The binder covered a surface made of the target's extended N-terminal segment and the helices beside it, where exposed backbone and hydrophobic side chains lay among polar and charged groups. The target was DNA-directed RNA polymerase III subunit RPC9 from Stentor coeruleus, possibly a single domain of it, and the binder was a helical minibinder of 64 residues.

Target sequence: MNIVNIEALGNYEVFQALRCNRKYRKEKGLKTPILEREVREYLKTTNCPEQKRHKIEALMKKMKEFGLYKQEVLQIINLVPQTHAELYLIIANIEERFQDSQVLEILDSIKTYL

Starting binder: SSDDEERVKALGLSDEEVEELLAFFSEVTGIDPEDLRKEGYTKYDILLHAAAVYNAAVERARNQ

Every structure and binding effect described here was predicted by computation, not measured. Each trial made substitutions in the parent, the best binder so far, and these were carried forward only when the variant improved on it.

## Trial 1: Glu20 to Gln, Glu59 to Asn

Binder Glu20, in helix 2, lay against target Ile6. Glu59, in helix 4, hydrogen-bonded to target Tyr42 and touched Leu79. Relative to the parent, the pair was predicted to be detrimental to binding. The variant could not be placed reliably on the target. The shorter Asn may have fallen short of Tyr42, though neither substitution was tested alone.

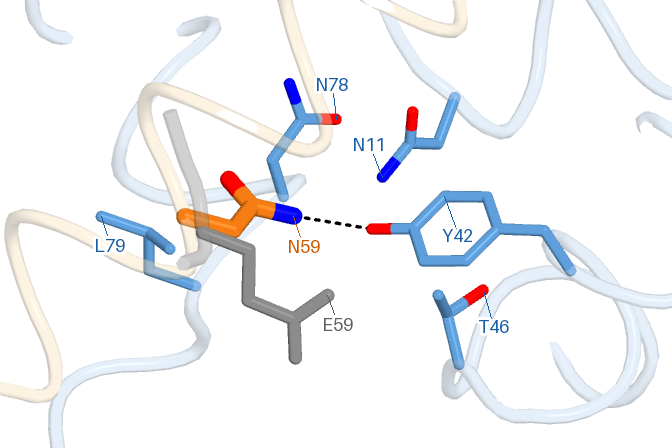
Glu59 to Asn near target Tyr42 and Leu79, with the old side chain gray, the new one orange and target residues blue. Each close-up shows one of several predicted models, with close polar atoms joined by dashes; the text counts only contacts that most of the models share.

## Trial 2: Glu39 to Ala

Binder Glu39, in helix 3, only grazed target Lys31. Introduced into this binder, Ala was a predicted setback for binding. Its binding position was uncertain. Lost charge attraction may have contributed, but so faint a contact explained little.

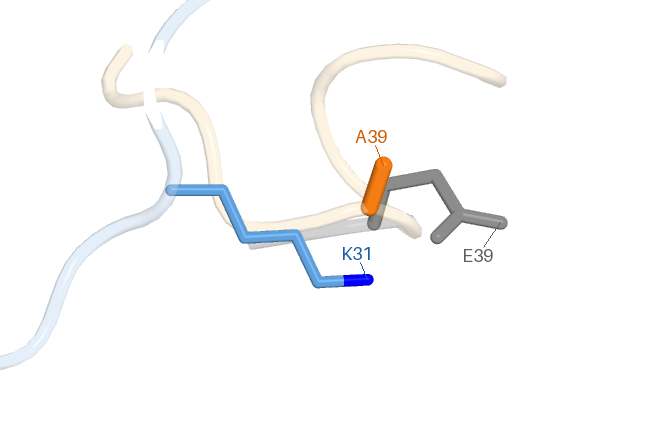
Glu39 to Ala beside target Lys31, overlaid on the parent's pose.

## Trial 3: Leu21 to Tyr, Thr42 to Val

Binder Leu21, in helix 2, brushed target Ile6, and Thr42, in a loop, brushed target Leu30. Against the target, this form was computed to perform worse than the parent. No dependable complex emerged. Tyr may have crowded its neighbours, or the loop may have missed the Thr hydroxyl.

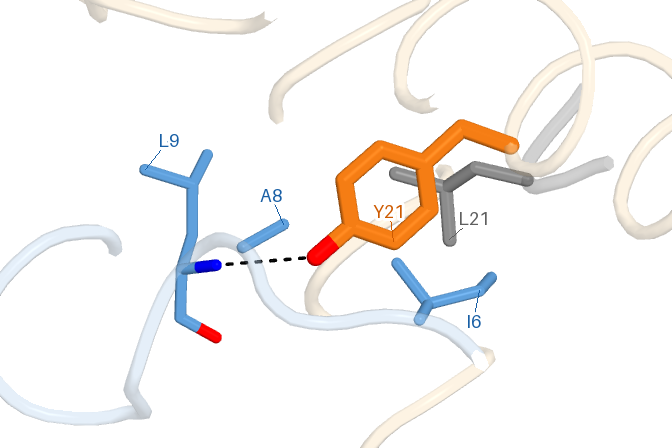
Leu21 to Tyr near target Ile6, Ala8 and Leu9.

## Trial 4: Phe24 to Leu, Ala56 to Ile

Binder Phe24, in helix 2, rested on target Met1, and Ala56, in helix 4, on target Tyr42. The variant was predicted to bind about as tightly as the parent and was not kept. Both new residues retained those partners, and binder Leu48 gained contact with target Val14. These sites apparently tolerated hydrophobic groups of different sizes.

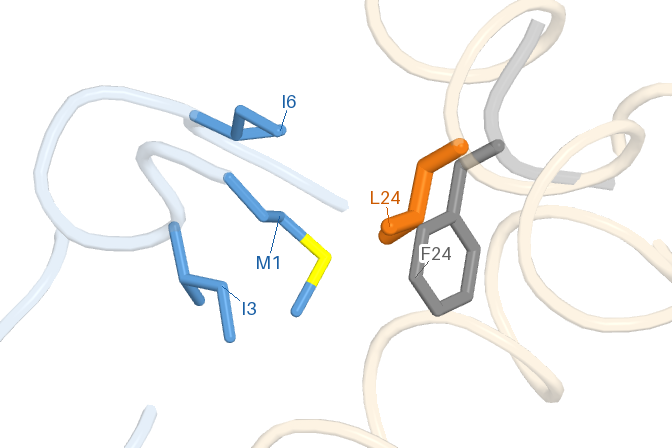
Phe24 to Leu near target Met1, Ile3 and Ile6.

## Trial 5: Tyr44 to Trp, Ala52 to Ile

In binder helix 4, Tyr44 touched target Asn21 and Ala52 touched target Val39. Introducing the pair decreased the predicted affinity. The new contacts could not be established. Both side chains grew, so either might have held the helix away from the target.

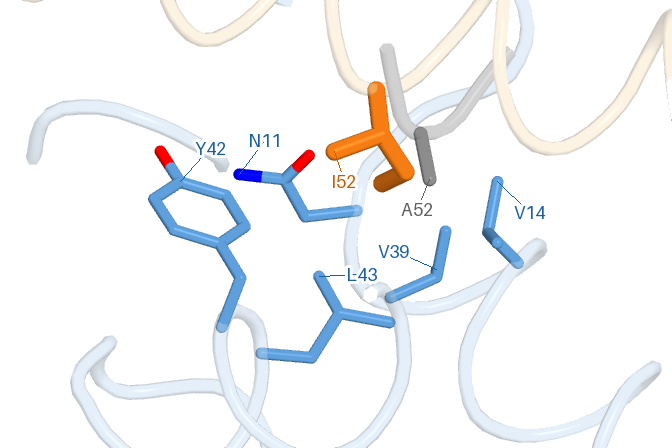
Ala52 to Ile near target Val14, Val39 and Tyr42.

## Trial 6: Arg7 to Val, Arg62 to Val

Binder Arg7, in helix 1, hydrogen-bonded to target Asn21 and leaned on Tyr24. Arg62, in helix 4, met target Leu79 and formed a salt bridge with Glu86. The substitutions were expected to be detrimental to binding, and left no trustworthy placement. Val lacks the reach and charge of Arg and favors helices less, any of which could have mattered.

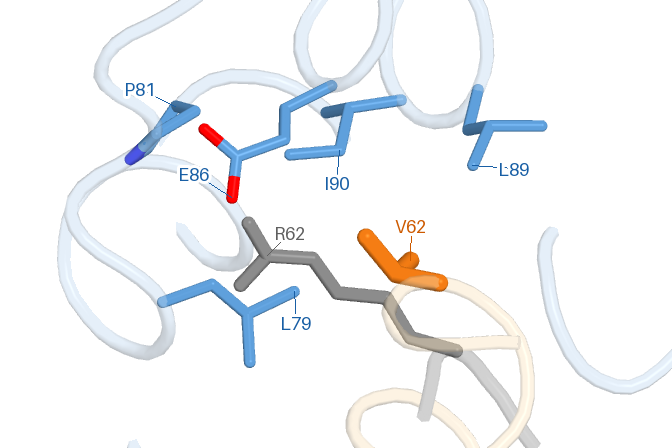
Arg62 to Val near target Leu79 and Glu86.

## Trial 7: Phe24 to Leu, Asp45 to Glu

Binder Phe24 touched target Met1. Asp45, in helix 4, made a hydrogen bond to target Asn21, a salt bridge with Arg25 and contact with Pro33. In this binder, the pair was a computed setback for binding, with no settled arrangement. Since Leu24 had been tolerated in trial 4, suspicion fell on Glu45, whose extra methylene might have misaligned the carboxylate, but its effect was not isolated.

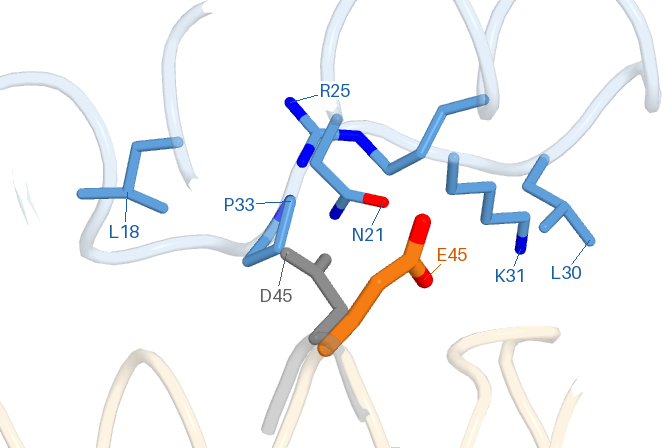
Asp45 to Glu near target Asn21 and Arg25, overlaid on the parent's pose.

## Trial 8: Glu20 to Asp, Asn55 to Asp

Binder Glu20 touched target Ile6, while Asn55, in helix 4, hydrogen-bonded to the target's Leu9 backbone and to Asn11. This form was predicted to perform far worse than the parent. Its contacts were unresolved. Asp resembles Asn in shape, but its charged side chain cannot donate a hydrogen bond, a plausible cost alongside any from shortening Glu20.

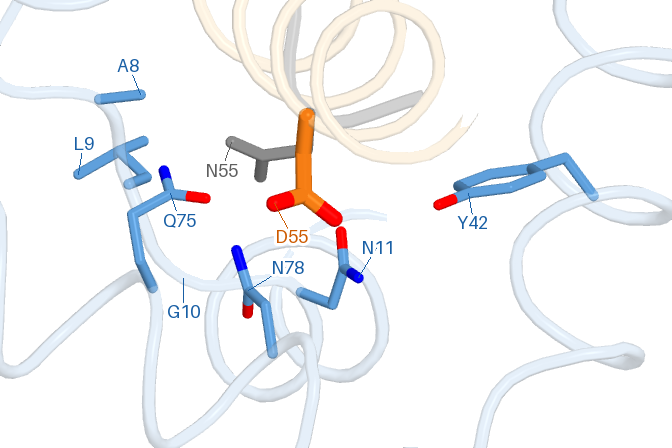
Asn55 to Asp near target Leu9 and Asn11, overlaid on the parent's pose.

## Trial 9: Leu13 to Asn, Glu17 to Leu

Binder Leu13, in a loop, just reached target Glu7. Glu17, in helix 2, lay against the same residue despite their like charges. The variant was modelled to bind less tightly than the parent, in no well-defined orientation. Any relief from repulsion was perhaps outweighed by putting a polar group in place of Leu13 or exposing a hydrophobic one at position 17.

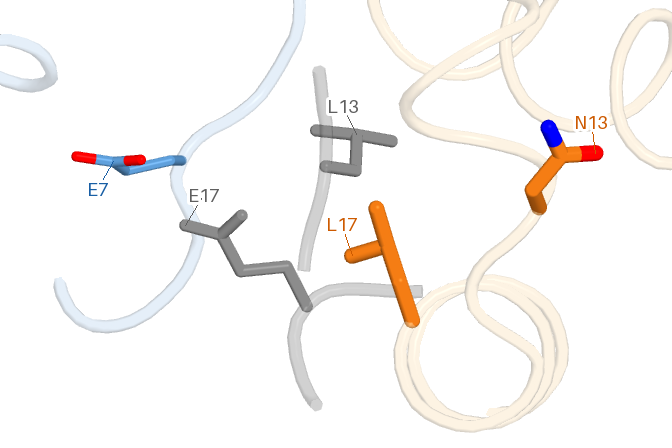
Glu17 to Leu and Leu13 to Asn near target Glu7, overlaid on the parent's pose.

## Trial 10: Ala51 to Ser

Binder Ala51, in helix 4, sat against target Leu9. Introducing Ser increased the predicted affinity, and the variant became the parent. Ser51 touched target Ala8 and Leu9 and hydrogen-bonded to the Leu9 backbone. Binder Leu13 and Leu21 also settled against this segment, while the binder lost some contacts with target Asn21 and Tyr24. The hydroxyl probably helped by satisfying an exposed backbone group while adding little bulk.

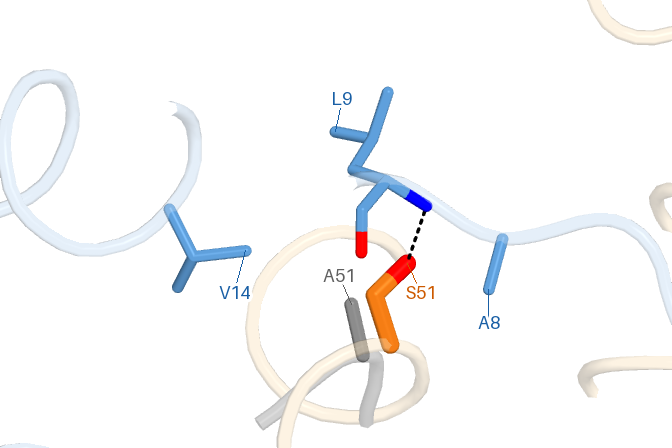
Ala51 to Ser near target Ala8, Leu9 and Val14.

## Trial 11: Glu17 to Asp, Val53 to Ala

Binder Glu17 still lay against target Glu7, whereas Val53, in helix 4, had no lasting target contact. The pair was predicted to be strongly beneficial for binding and was carried forward. Asp17 touched target Ile6 and Glu7 and hydrogen-bonded to the Glu7 backbone, although the like charges remained close. Binder Asp3 engaged target Tyr24 and Lys28, while some packing elsewhere was lost. The shorter acid may have suited the backbone better, but Ala53 could also have changed how the binder's helices fitted together.

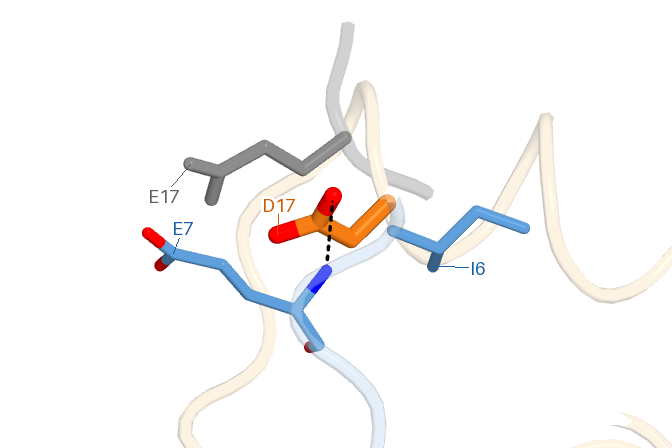
Glu17 to Asp beside target Ile6 and Glu7.

## Trial 12: Ser51 to Ile, Asn55 to Val

Both binder residues hydrogen-bonded to the target's Leu9 backbone, and Asn55 also bonded to target Asn11 and Asn78. Together, the substitutions were a large predicted setback for binding. No credible complex resulted. Branched hydrocarbon side chains cannot make those bonds and probably left the target's polar groups unsatisfied.

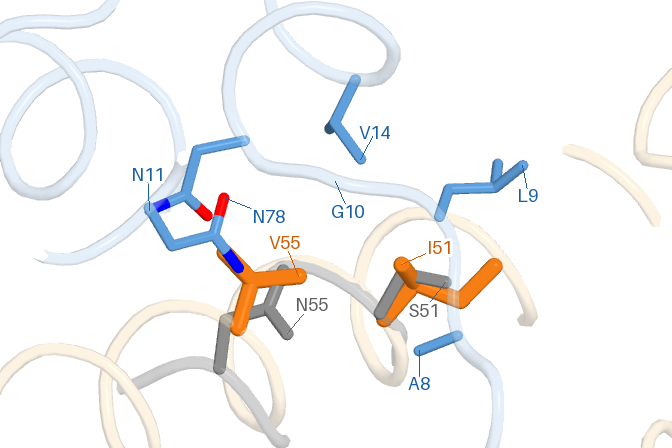
Ser51 to Ile and Asn55 to Val near target Leu9, Asn11 and Asn78, overlaid on the parent's pose.

## Trial 13: Ala56 to Arg, Ala57 to Glu

In binder helix 4, Ala56 rested on target Tyr42 and Ala57 grazed target Ile3. This form was computed to perform on a par with the parent and was set aside. The new residues kept those contacts. Binder Arg62 reached target Leu89, while binder Asp17 lost its backbone hydrogen bond. Both substituted positions seemed open enough to accept long, charged side chains.

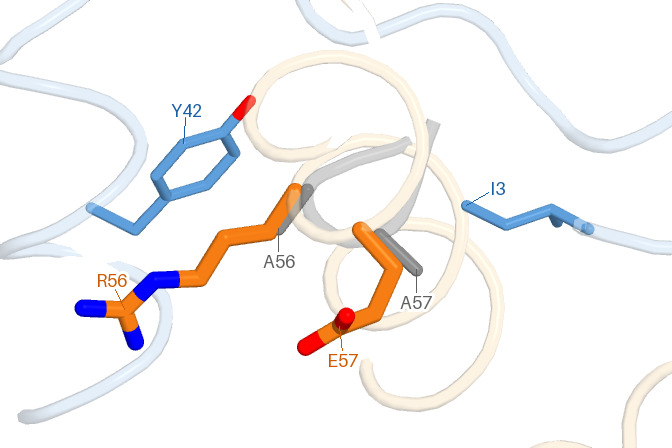
Ala56 to Arg and Ala57 to Glu near target Tyr42 and Ile3.

## Trial 14: Asp3 to Glu, Arg60 to Lys

Binder Asp3, in helix 1, lay hydrogen-bonded against target Tyr24 and formed a salt bridge with Lys28. Arg60, in helix 4, skimmed target Met1. The variant was predicted to bind far less tightly than the parent. Neither new residue held a steady target contact, and binder Asp17 lost its backbone bond. Both charges were conserved, which suggested that side-chain geometry mattered.

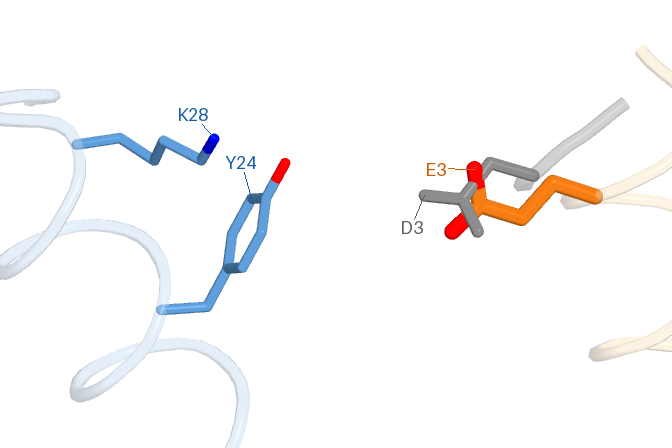
Asp3 to Glu near target Tyr24 and Lys28.

## Trial 15: Asp3 to Asn, Glu59 to Ile

Binder Asp3 engaged target Tyr24 and Lys28, while Glu59 hydrogen-bonded to target Tyr42 and touched Leu79. Introducing the pair sharply decreased the computed affinity and left the binder's position in doubt. Asn cannot form a salt bridge, nor Ile a side-chain hydrogen bond, so either loss could have contributed.

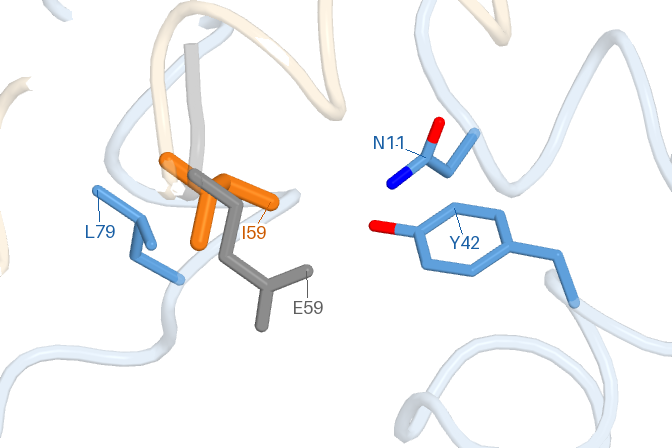
Glu59 to Ile near target Asn11, Tyr42 and Leu79.

## Trial 16: Glu20 to Phe, Tyr44 to Ser

Binder Glu20 met target Ile6, and Tyr44 met target Asn21. Relative to the parent, the pair was expected to be strongly detrimental to binding. No reliable contacts could be assigned. Phe may have been too bulky for its site, or Ser too small to replace a ring.

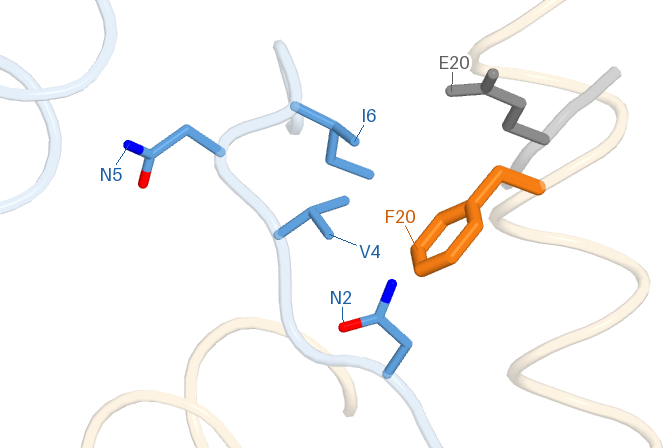
Glu20 to Phe near target Val4, Asn5 and Ile6.

## Trial 17: Glu39 to Gln, His49 to Tyr

In this parent, binder Glu39 formed a salt bridge with target Lys31. His49, in helix 4, nestled among target Pro33, Leu35, Glu36 and Val39. The pair was a predicted improvement for binding and was kept. Tyr49 lay against target Leu35, Glu36 and Val39 and hydrogen-bonded to Glu36, while binder Leu36 and Tyr41 closed onto target Leu35. Binder Gln39 had no stable target partner, and binder Asp3 lost its contacts. The larger ring and its hydroxyl may have outweighed these losses, though Tyr49 was not tested alone.

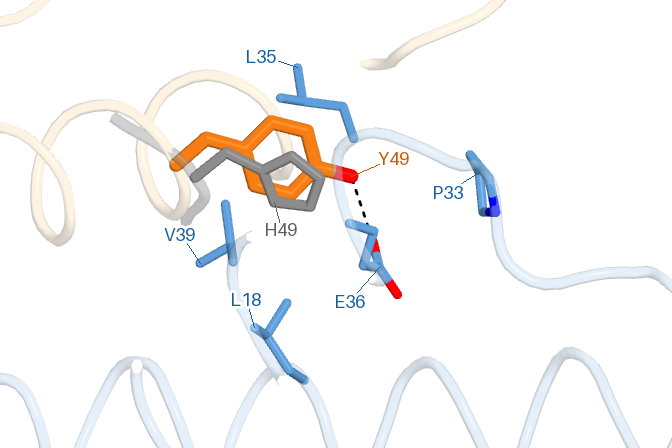
His49 to Tyr near target Leu35, Glu36 and Val39.

## The best design and its interface

The best design combined Glu17 to Asp, Glu39 to Gln, His49 to Tyr, Ala51 to Ser and Val53 to Ala. It was predicted to bind far better than the starting binder, with a confidently modelled interface.

Final binder: SSDDEERVKALGLSDEDVEELLAFFSEVTGIDPEDLRKQGYTKYDILLYASAAYNAAVERARNQ

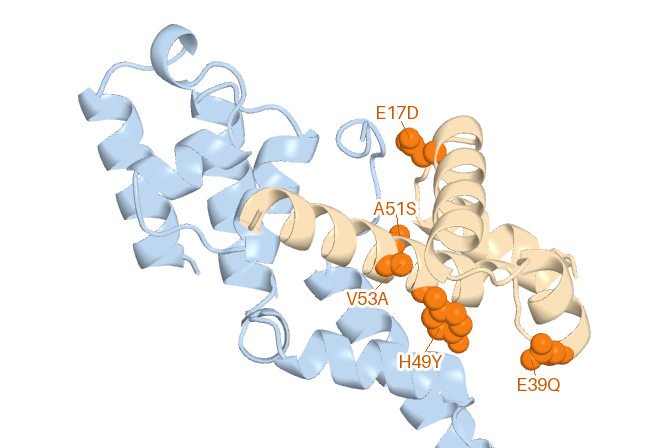
The final complex, with the target pale blue, the binder pale orange and the substituted side chains as orange spheres.

The predictions favored short polar side chains facing the target's N-terminal backbone: binder Ser51 and Asn55 at target Leu9, and binder Asp17 at target Glu7. The binder's aromatic Tyr54 bonded to the backbone of target Ile6, while its leucines at 11, 13 and 21 and its Val58 covered nearby hydrophobic side chains.

Helix 4 carried most of the remaining interface. There the models favored Asp45 against target Asn21 and Arg25, Leu48 against target Ala17, Tyr49 against target Leu35, Glu36 and Val39, Glu59 against target Tyr42, and the long Arg62 across target Leu79, Leu89 and Ile90.

Binder positions 24, 56 and 57 appeared tolerant. With the caution that most substitutions came in pairs, the predictions argued against stripping hydrogen-bonding groups from positions 51, 55 and 59, enlarging Leu21 or Ala52, replacing Tyr44, or treating Asp and Glu as interchangeable.